# Mutating an antibody Fv against cytidine deaminase

Target, cytidine deaminase from Endopterygota: MNPLLSHHFHLEKVPLESLDSVSQQSLQQAVKTRENAYNAYSKFKVGASVVTEDDLIFTGCNVENCTYTAICAERTAYVKAISEGHRKFKSVAVVAFQENNLTAPCGTCRQFMAEFGDVIVYIAKPTLEEVFVCRLNDLLPLRFHLD

Starting Fv, with heavy chain (HC) and light chain (LC) each numbered sequentially: VH: QVQLTESGPGLVAPSQSLSITCTVSGFPLKKYFVHWVRQPPGKGLEWLVVIYQNGEKYYNSALKSRLSISKDNSKSQVFLKMNSLQTDDTAMYYCARDFLLDYWGQGTTLTVSS VL: DIELTQSPATLSVTPGDSVSLSCRASQSVYIFLHWYQQKSHESPRLLIKYAKTLESGIPSRFSGSGSGTDFTLSINSVETEDFGMYFCQQNFDNSSTFGGGTKLEIK

Predicted starting complex, target first:
Amino acid sequence: MNPLLSHHFHLEKVPLESLDSVSQQSLQQAVKTRENAYNAYSKFKVGASVVTEDDLIFTGCNVENCTYTAICAERTAYVKAISEGHRKFKSVAVVAFQENNLTAPCGTCRQFMAEFGDVIVYIAKPTLEEVFVCRLNDLLPLRFHLD
Amino acid sequence: QVQLTESGPGLVAPSQSLSITCTVSGFPLKKYFVHWVRQPPGKGLEWLVVIYQNGEKYYNSALKSRLSISKDNSKSQVFLKMNSLQTDDTAMYYCARDFLLDYWGQGTTLTVSS
Amino acid sequence: DIELTQSPATLSVTPGDSVSLSCRASQSVYIFLHWYQQKSHESPRLLIKYAKTLESGIPSRFSGSGSGTDFTLSINSVETEDFGMYFCQQNFDNSSTFGGGTKLEIK
Repeated sequence: MNPLLSHHFHLEKVPLESLDSVSQQSLQQAVKTRENAYNAYSKFKVGASVVTEDDLIFTGCNVENCTYTAICAERTAYVKAISEGHRKFKSVAVVAFQENNLTAPCGTCRQFMAEFGDVIVYIAKPTLEEVFVCRLNDLLPLRFHLD
Repeated sequence: QVQLTESGPGLVAPSQSLSITCTVSGFPLKKYFVHWVRQPPGKGLEWLVVIYQNGEKYYNSALKSRLSISKDNSKSQVFLKMNSLQTDDTAMYYCARDFLLDYWGQGTTLTVSS
Repeated sequence: DIELTQSPATLSVTPGDSVSLSCRASQSVYIFLHWYQQKSHESPRLLIKYAKTLESGIPSRFSGSGSGTDFTLSINSVETEDFGMYFCQQNFDNSSTFGGGTKLEIK
């Protein structure tokens, strides 16, 4: 069997209350910031929060425009943190609602976040009934990488 | 054994300032949120302020101009100050821990009276 | 600010009755609604977190339901130790608020 085709993805489901306090706060802030999303064209609201190694939280929501040069919630959160001088991160939370799908980071956001190292990724619907947990590195196998 | 203990002056005259201290043990203060909550005699709970693990602070909007909060992680202490006290500030003052207020102190009574 | 309205203000019951206490938020707080019990001369204690999850050590006769704006605390077969005050609290905002409370008293 081709080793690349046999790669196993690790996605755990955990209760919100089992996470540490900063991670519970990070998910709460992702839910809250999602309400500010500007997505007049897709109507698809996404909230995200990133936690620095110093337990600071930076939030972002997706912002669309009529020429489709939108910015995703995760990148918004990351560039806010980076603009404040942070380079090391522990986790990112992504909150959005789809009836039949889990809303993981898009491929562009996965590659963008991977530039700054591996993180824990929390994925949930706004109800937070189920919180899915994985590592960023597991979402981007054989990623593009330059030395 | 997580513990929070409030200490304060007990009796204060109107227009004076309140200073009360929450001393914590059984957990590292630098990793947790701490809230102040008060309860006037025979009445409900009123949330006052939180200080986050990273030092960020959020206040009850009606009282924000009179409140300040600070902490000393090395002494495991959180400090509440309230200015311009009035008789309706008479209450039991509690500190409580974390995002979900999972541990509460026993409270300290403040009476504002001439 | 997010207001929480609790009803009824007082509930007089006999031990063994089952009861429901209401908490209504002025805007959606999603699941960020928690319930506290305060017995006479005691500090409040966390009962229910995230609308419906029992805190460790809380008897199973307590349950929570709801999301968004309408929340209910239910006590199945009230025991004498359950009398006291019950408060809901939201922490969806960074500034939290409590409801006005419901007093559960013996009839």

All structures and outcomes here were predicted by computation, and none was checked by experiment.

Step 1. HC F99A + LC F92I was predicted to be a strongly affinity-reducing change. In the starting design, which served as the first baseline, HC F99 in CDR-H3 lay against the target's Q24, Q25 and Q28. LC F92 in CDR-L3 covered target V31, K32 and E35, and its backbone hydrogen-bonded to Q28. The variant could not be placed reliably on the target. Losing two rings probably removed too much contact surface, though their separate costs were unknown.

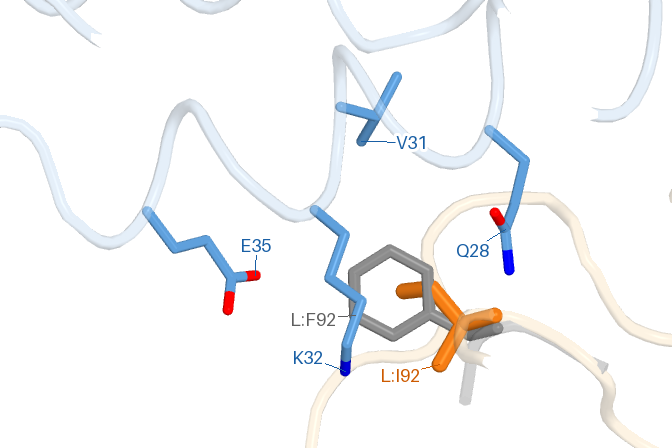
LC F92I laid onto the earlier pose near target Q28, V31, K32 and E35, with the old side chain gray, the new one orange and target residues blue. The close-ups each come from a single predicted structure, whose polar contacts are dashed; the discussion ignores those that don't recur across predictions.

Step 2. With LC I31T + LC Y50I, predicted binding appeared greatly diminished. LC I31 in CDR-L1 had touched target L128, while LC Y50 in CDR-L2 had rested on L16, E17 and Q24 and hydrogen-bonded to Q24. No dependable pose emerged. Isoleucine lacks tyrosine's flat face and hydroxyl, a plausible cause, but threonine's smaller nonpolar surface may also have mattered.

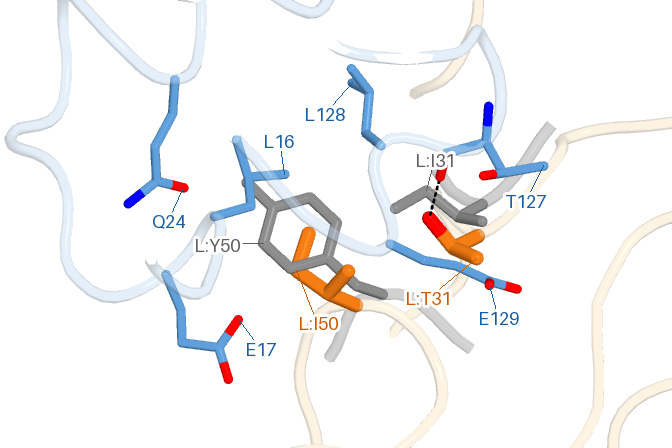
LC I31T + LC Y50I with target L16, E17, Q24 and L128.

Step 3. HC N54S seemed to diminish modelled affinity sharply. In CDR-H2, the asparagine had leaned on target L56, whereas the shorter serine only grazed D55 and L56. Poorer packing in this setting may have contributed, but so small a contact change hardly explained the size of the drop.

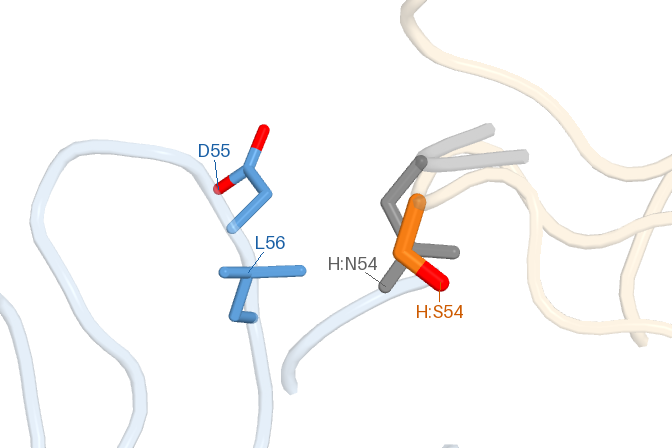
HC N54S beside target D55 and L56.

Step 4. Placed in the baseline, HC F99M + LC N94S was computed to be highly unfavorable to binding. LC N94 in CDR-L3 had only brushed target Q28 and Q29, while HC F99 had spanned three glutamines. The variant's position on the target was uncertain. Flexible methionine being a poor substitute for a rigid ring was the likelier cause, although neither mutation was tried alone.

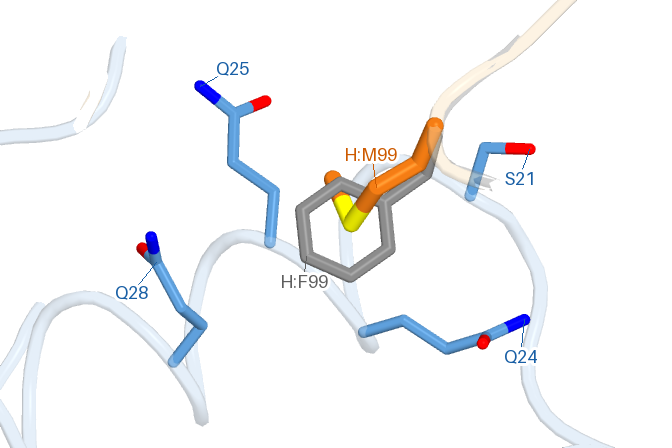
HC F99M laid onto the earlier pose near target S21, Q24, Q25 and Q28.

Step 5. For LC F32Q, predicted binding deteriorated severely. This CDR-L1 phenylalanine had bridged the target's helical Q28 and loop residue L128, and with glutamine the complex was no longer modelled with confidence. A flexible, polar amide presumably could not replace the ring's hydrophobic contact with leucine.

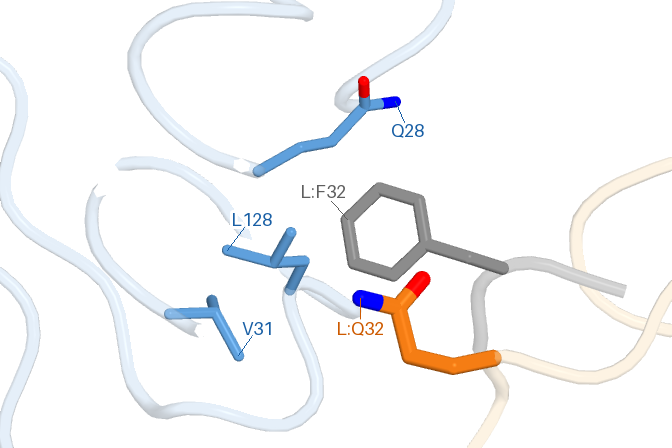
LC F32Q near target Q28, V31 and L128.

Step 6. LC I31R yielded a binder expected to grip the target more firmly, and it became the baseline. Isoleucine had reached only target L128. Arginine kept that contact, added T127, hydrogen-bonded to the L128 backbone and formed salt bridges with E17 and E129. Its long aliphatic stem and positive tip apparently suited a leucine flanked by acidic residues.

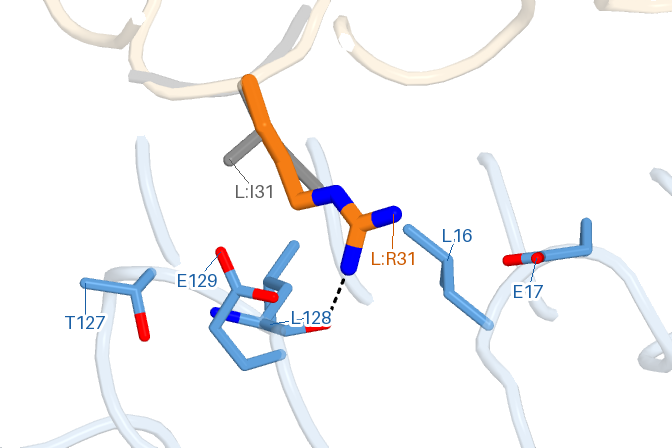
LC I31R among target E17, T127, L128 and E129.

Step 7. In the modelled complex, LC F92S was a strongly affinity-reducing change, and it left no trustworthy pose. Serine could in principle keep the backbone hydrogen bond to target Q28, so the loss more likely came from removing the ring that covered V31, K32 and E35.

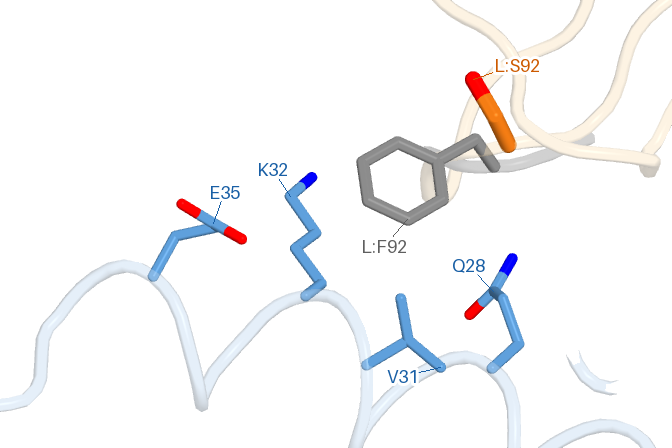
LC F92S near target Q28, V31, K32 and E35.

Step 8. In the presence of LC Y30M + LC T53R, computed binding appeared much weaker. LC Y30 in CDR-L1 had contacted target V31 and P126 and hydrogen-bonded to E35, while LC T53 in CDR-L2 had touched and hydrogen-bonded to E17. The variant found no convincing placement. Methionine gave up a hydroxyl, and arginine may have been too bulky despite its complementary charge, but the two effects could not be separated.

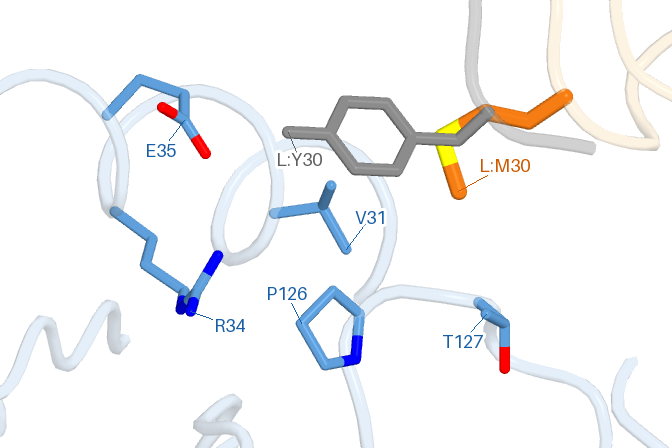
LC Y30M near target V31, E35 and P126.

Step 9. LC Y30L seemed to reduce predicted affinity greatly. Leucine scarcely reached target V31 and P126, the hydrogen bond to E35 disappeared, and LC F92 also lost contact with E35. A nonpolar side chain that neither packed closely nor hydrogen-bonded evidently offered little here.

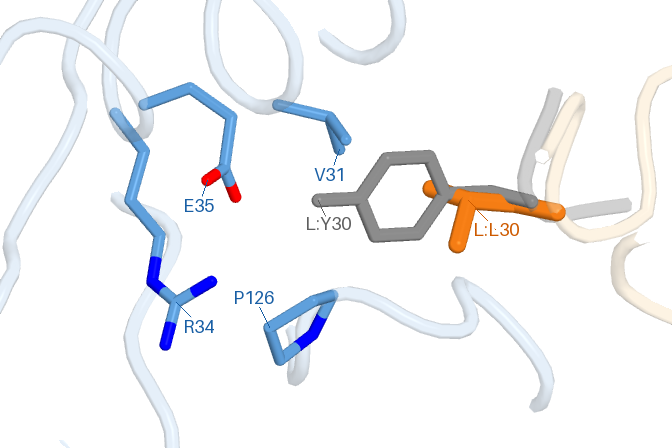
LC Y30L near target V31, E35 and P126.

Step 10. HC Q53T + LC Y30N was predicted to favor binding and was carried forward. In CDR-H2, threonine hydrogen-bonded to target D55, which glutamine had merely touched in the baseline. LC N30 traded tyrosine's contacts for a hydrogen bond to the P126 backbone. Elsewhere, HC F33 shifted from target Q25 to V22, HC F99 shifted from Q28 to S21, and LC R31 lost T127. Short polar side chains plausibly suited both sites, though neither could take sole credit.

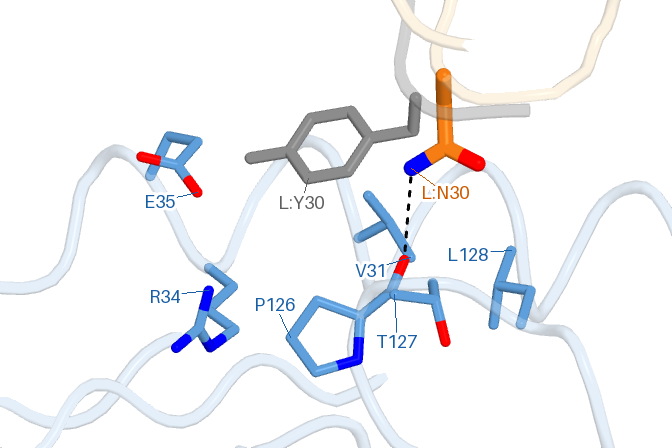
LC Y30N near target V31, E35 and P126.

Step 11. With HC N54S + LC T53V, modelled binding improved, giving a new baseline. Serine lost asparagine's hydrogen bond to the target D55 backbone but sat against D55 and L56. Valine, shaped much like threonine, kept the contact with E17 without hydrogen bonding. HC T53 now also packed against D55, while HC F33 regained Q25 and HC F99 regained Q28. Closer packing may have outweighed the lost bonds. Since HC N54S had fared badly in step 3, either valine compensated for it or the intervening mutations had changed its setting.

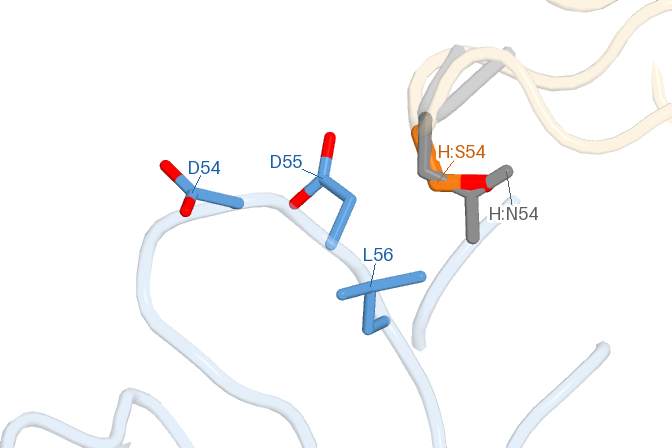
HC N54S beside target D54, D55 and L56.

Step 12. HC E56Q + LC N30Y gave a binder expected to hold the target about as firmly as the baseline, which was retained. In CDR-H2, glutamine touched target L56 just as glutamate had. Tyrosine exchanged the P126 backbone bond for its former contacts with V31, E35 and P126, including the E35 hydrogen bond. The two residues at LC 30 thus looked comparable, unless the HC mutation masked a difference.

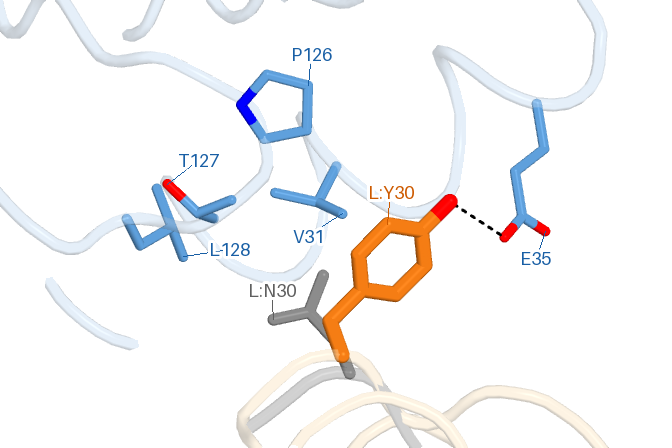
LC N30Y near target V31, E35 and P126.

Step 13. HC D98G was a heavily affinity-reducing change in the prediction. This CDR-H3 aspartate had hydrogen-bonded to target S21, and without it no reliable pose was found. Glycine removed the carboxylate and may also have loosened the loop carrying HC F99.

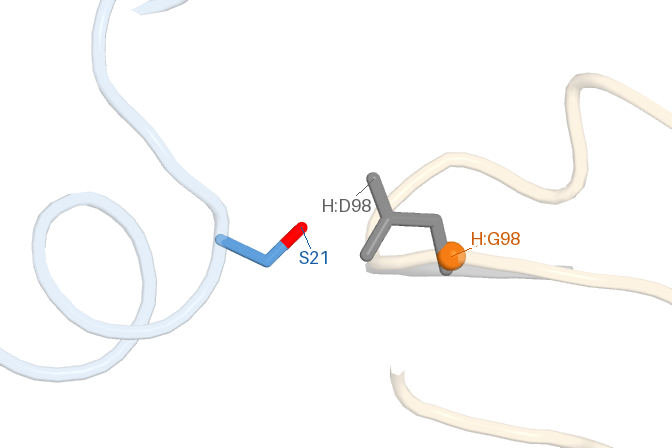
HC D98G laid onto the earlier pose near target S21.

Step 14. With HC S54G + HC D98E, predicted binding appeared greatly diminished. Glycine made only glancing contact with target D54, D55 and L56, having lost serine's packing on the last two. Glutamate still hydrogen-bonded to S21. The visible loss therefore lay at HC 54, although the longer acid might have strained CDR-H3.

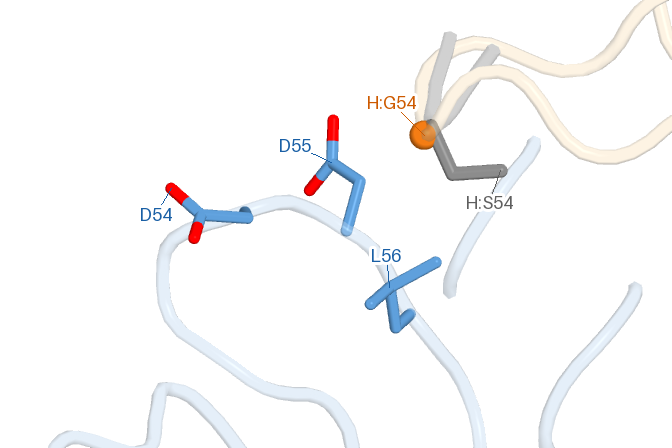
HC S54G beside target D54, D55 and L56.

Step 15. HC F33H + LC K52H seemed to cut computed affinity steeply. HC F33 in CDR-H1 had covered target S21, V22 and Q25, and LC K52 in CDR-L2 had formed a salt bridge with E129. The variant's pose was unresolved. Histidine is more polar than phenylalanine and, unlike lysine, mostly uncharged, so either mutation could have been responsible.

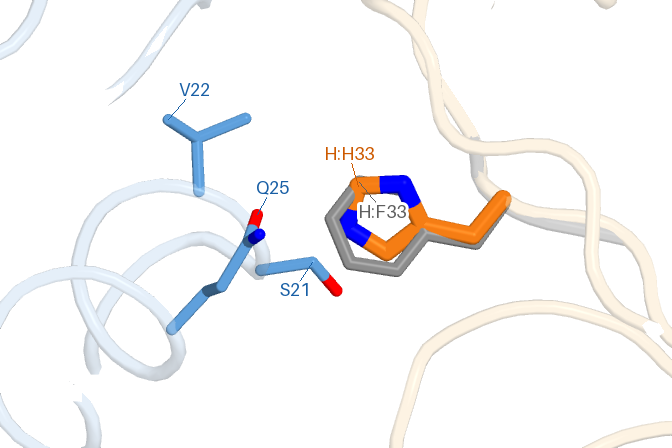
HC F33H laid onto the earlier pose near target S21, V22 and Q25.

The best design was that of step 11, carrying HC Q53T + HC N54S + LC Y30N + LC I31R + LC T53V. It had a confidently modelled interface and was predicted to bind far better than the starting Fv.

Final sequence: VH: QVQLTESGPGLVAPSQSLSITCTVSGFPLKKYFVHWVRQPPGKGLEWLVVIYTSGEKYYNSALKSRLSISKDNSKSQVFLKMNSLQTDDTAMYYCARDFLLDYWGQGTTLTVSS VL: DIELTQSPATLSVTPGDSVSLSCRASQSVNRFLHWYQQKSHESPRLLIKYAKVLESGIPSRFSGSGSGTDFTLSINSVETEDFGMYFCQQNFDNSSTFGGGTKLEIK

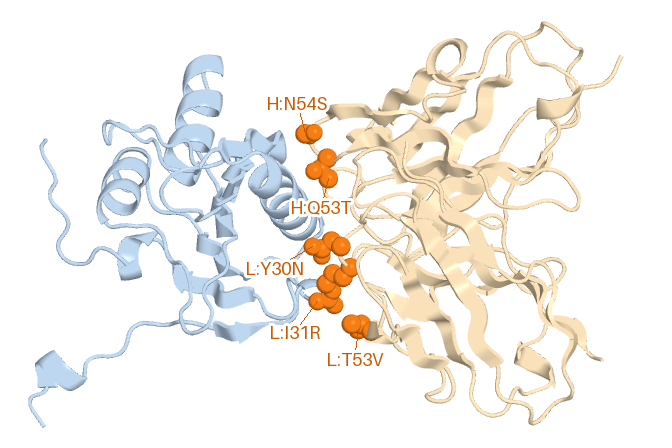
The final complex, with the target pale blue, the binder pale orange and side chains that differ from the start as orange spheres.

Overall, the predictions favored aromatic rings against the target's helical surface from L16 to K32. The evidence was clearest for LC F32 and LC F92, which were mutated singly, and came from paired mutations for HC F33, HC F99 and LC Y50. HC D98 anchored target S21, and LC D93, never varied, paired with K32.

Near the target's P126 to E129 loop, the models preferred a hydrogen-bonding side chain, asparagine or tyrosine, at LC 30 and arginine at LC 31. In the final model that arginine kept its packing and backbone bond with L128 but not its salt bridges, while LC K52 paired with E129. Compact residues were favored at HC 53, beside target D55, and LC 53, beside E17, though only as parts of paired mutations. Serine at HC 54 depended on its context.

The changes to avoid, by these predictions, were replacing the rings on the helical surface with aliphatic or polar side chains, placing a purely nonpolar residue at LC 30, and introducing glycine at HC 98 or, probably, HC 54.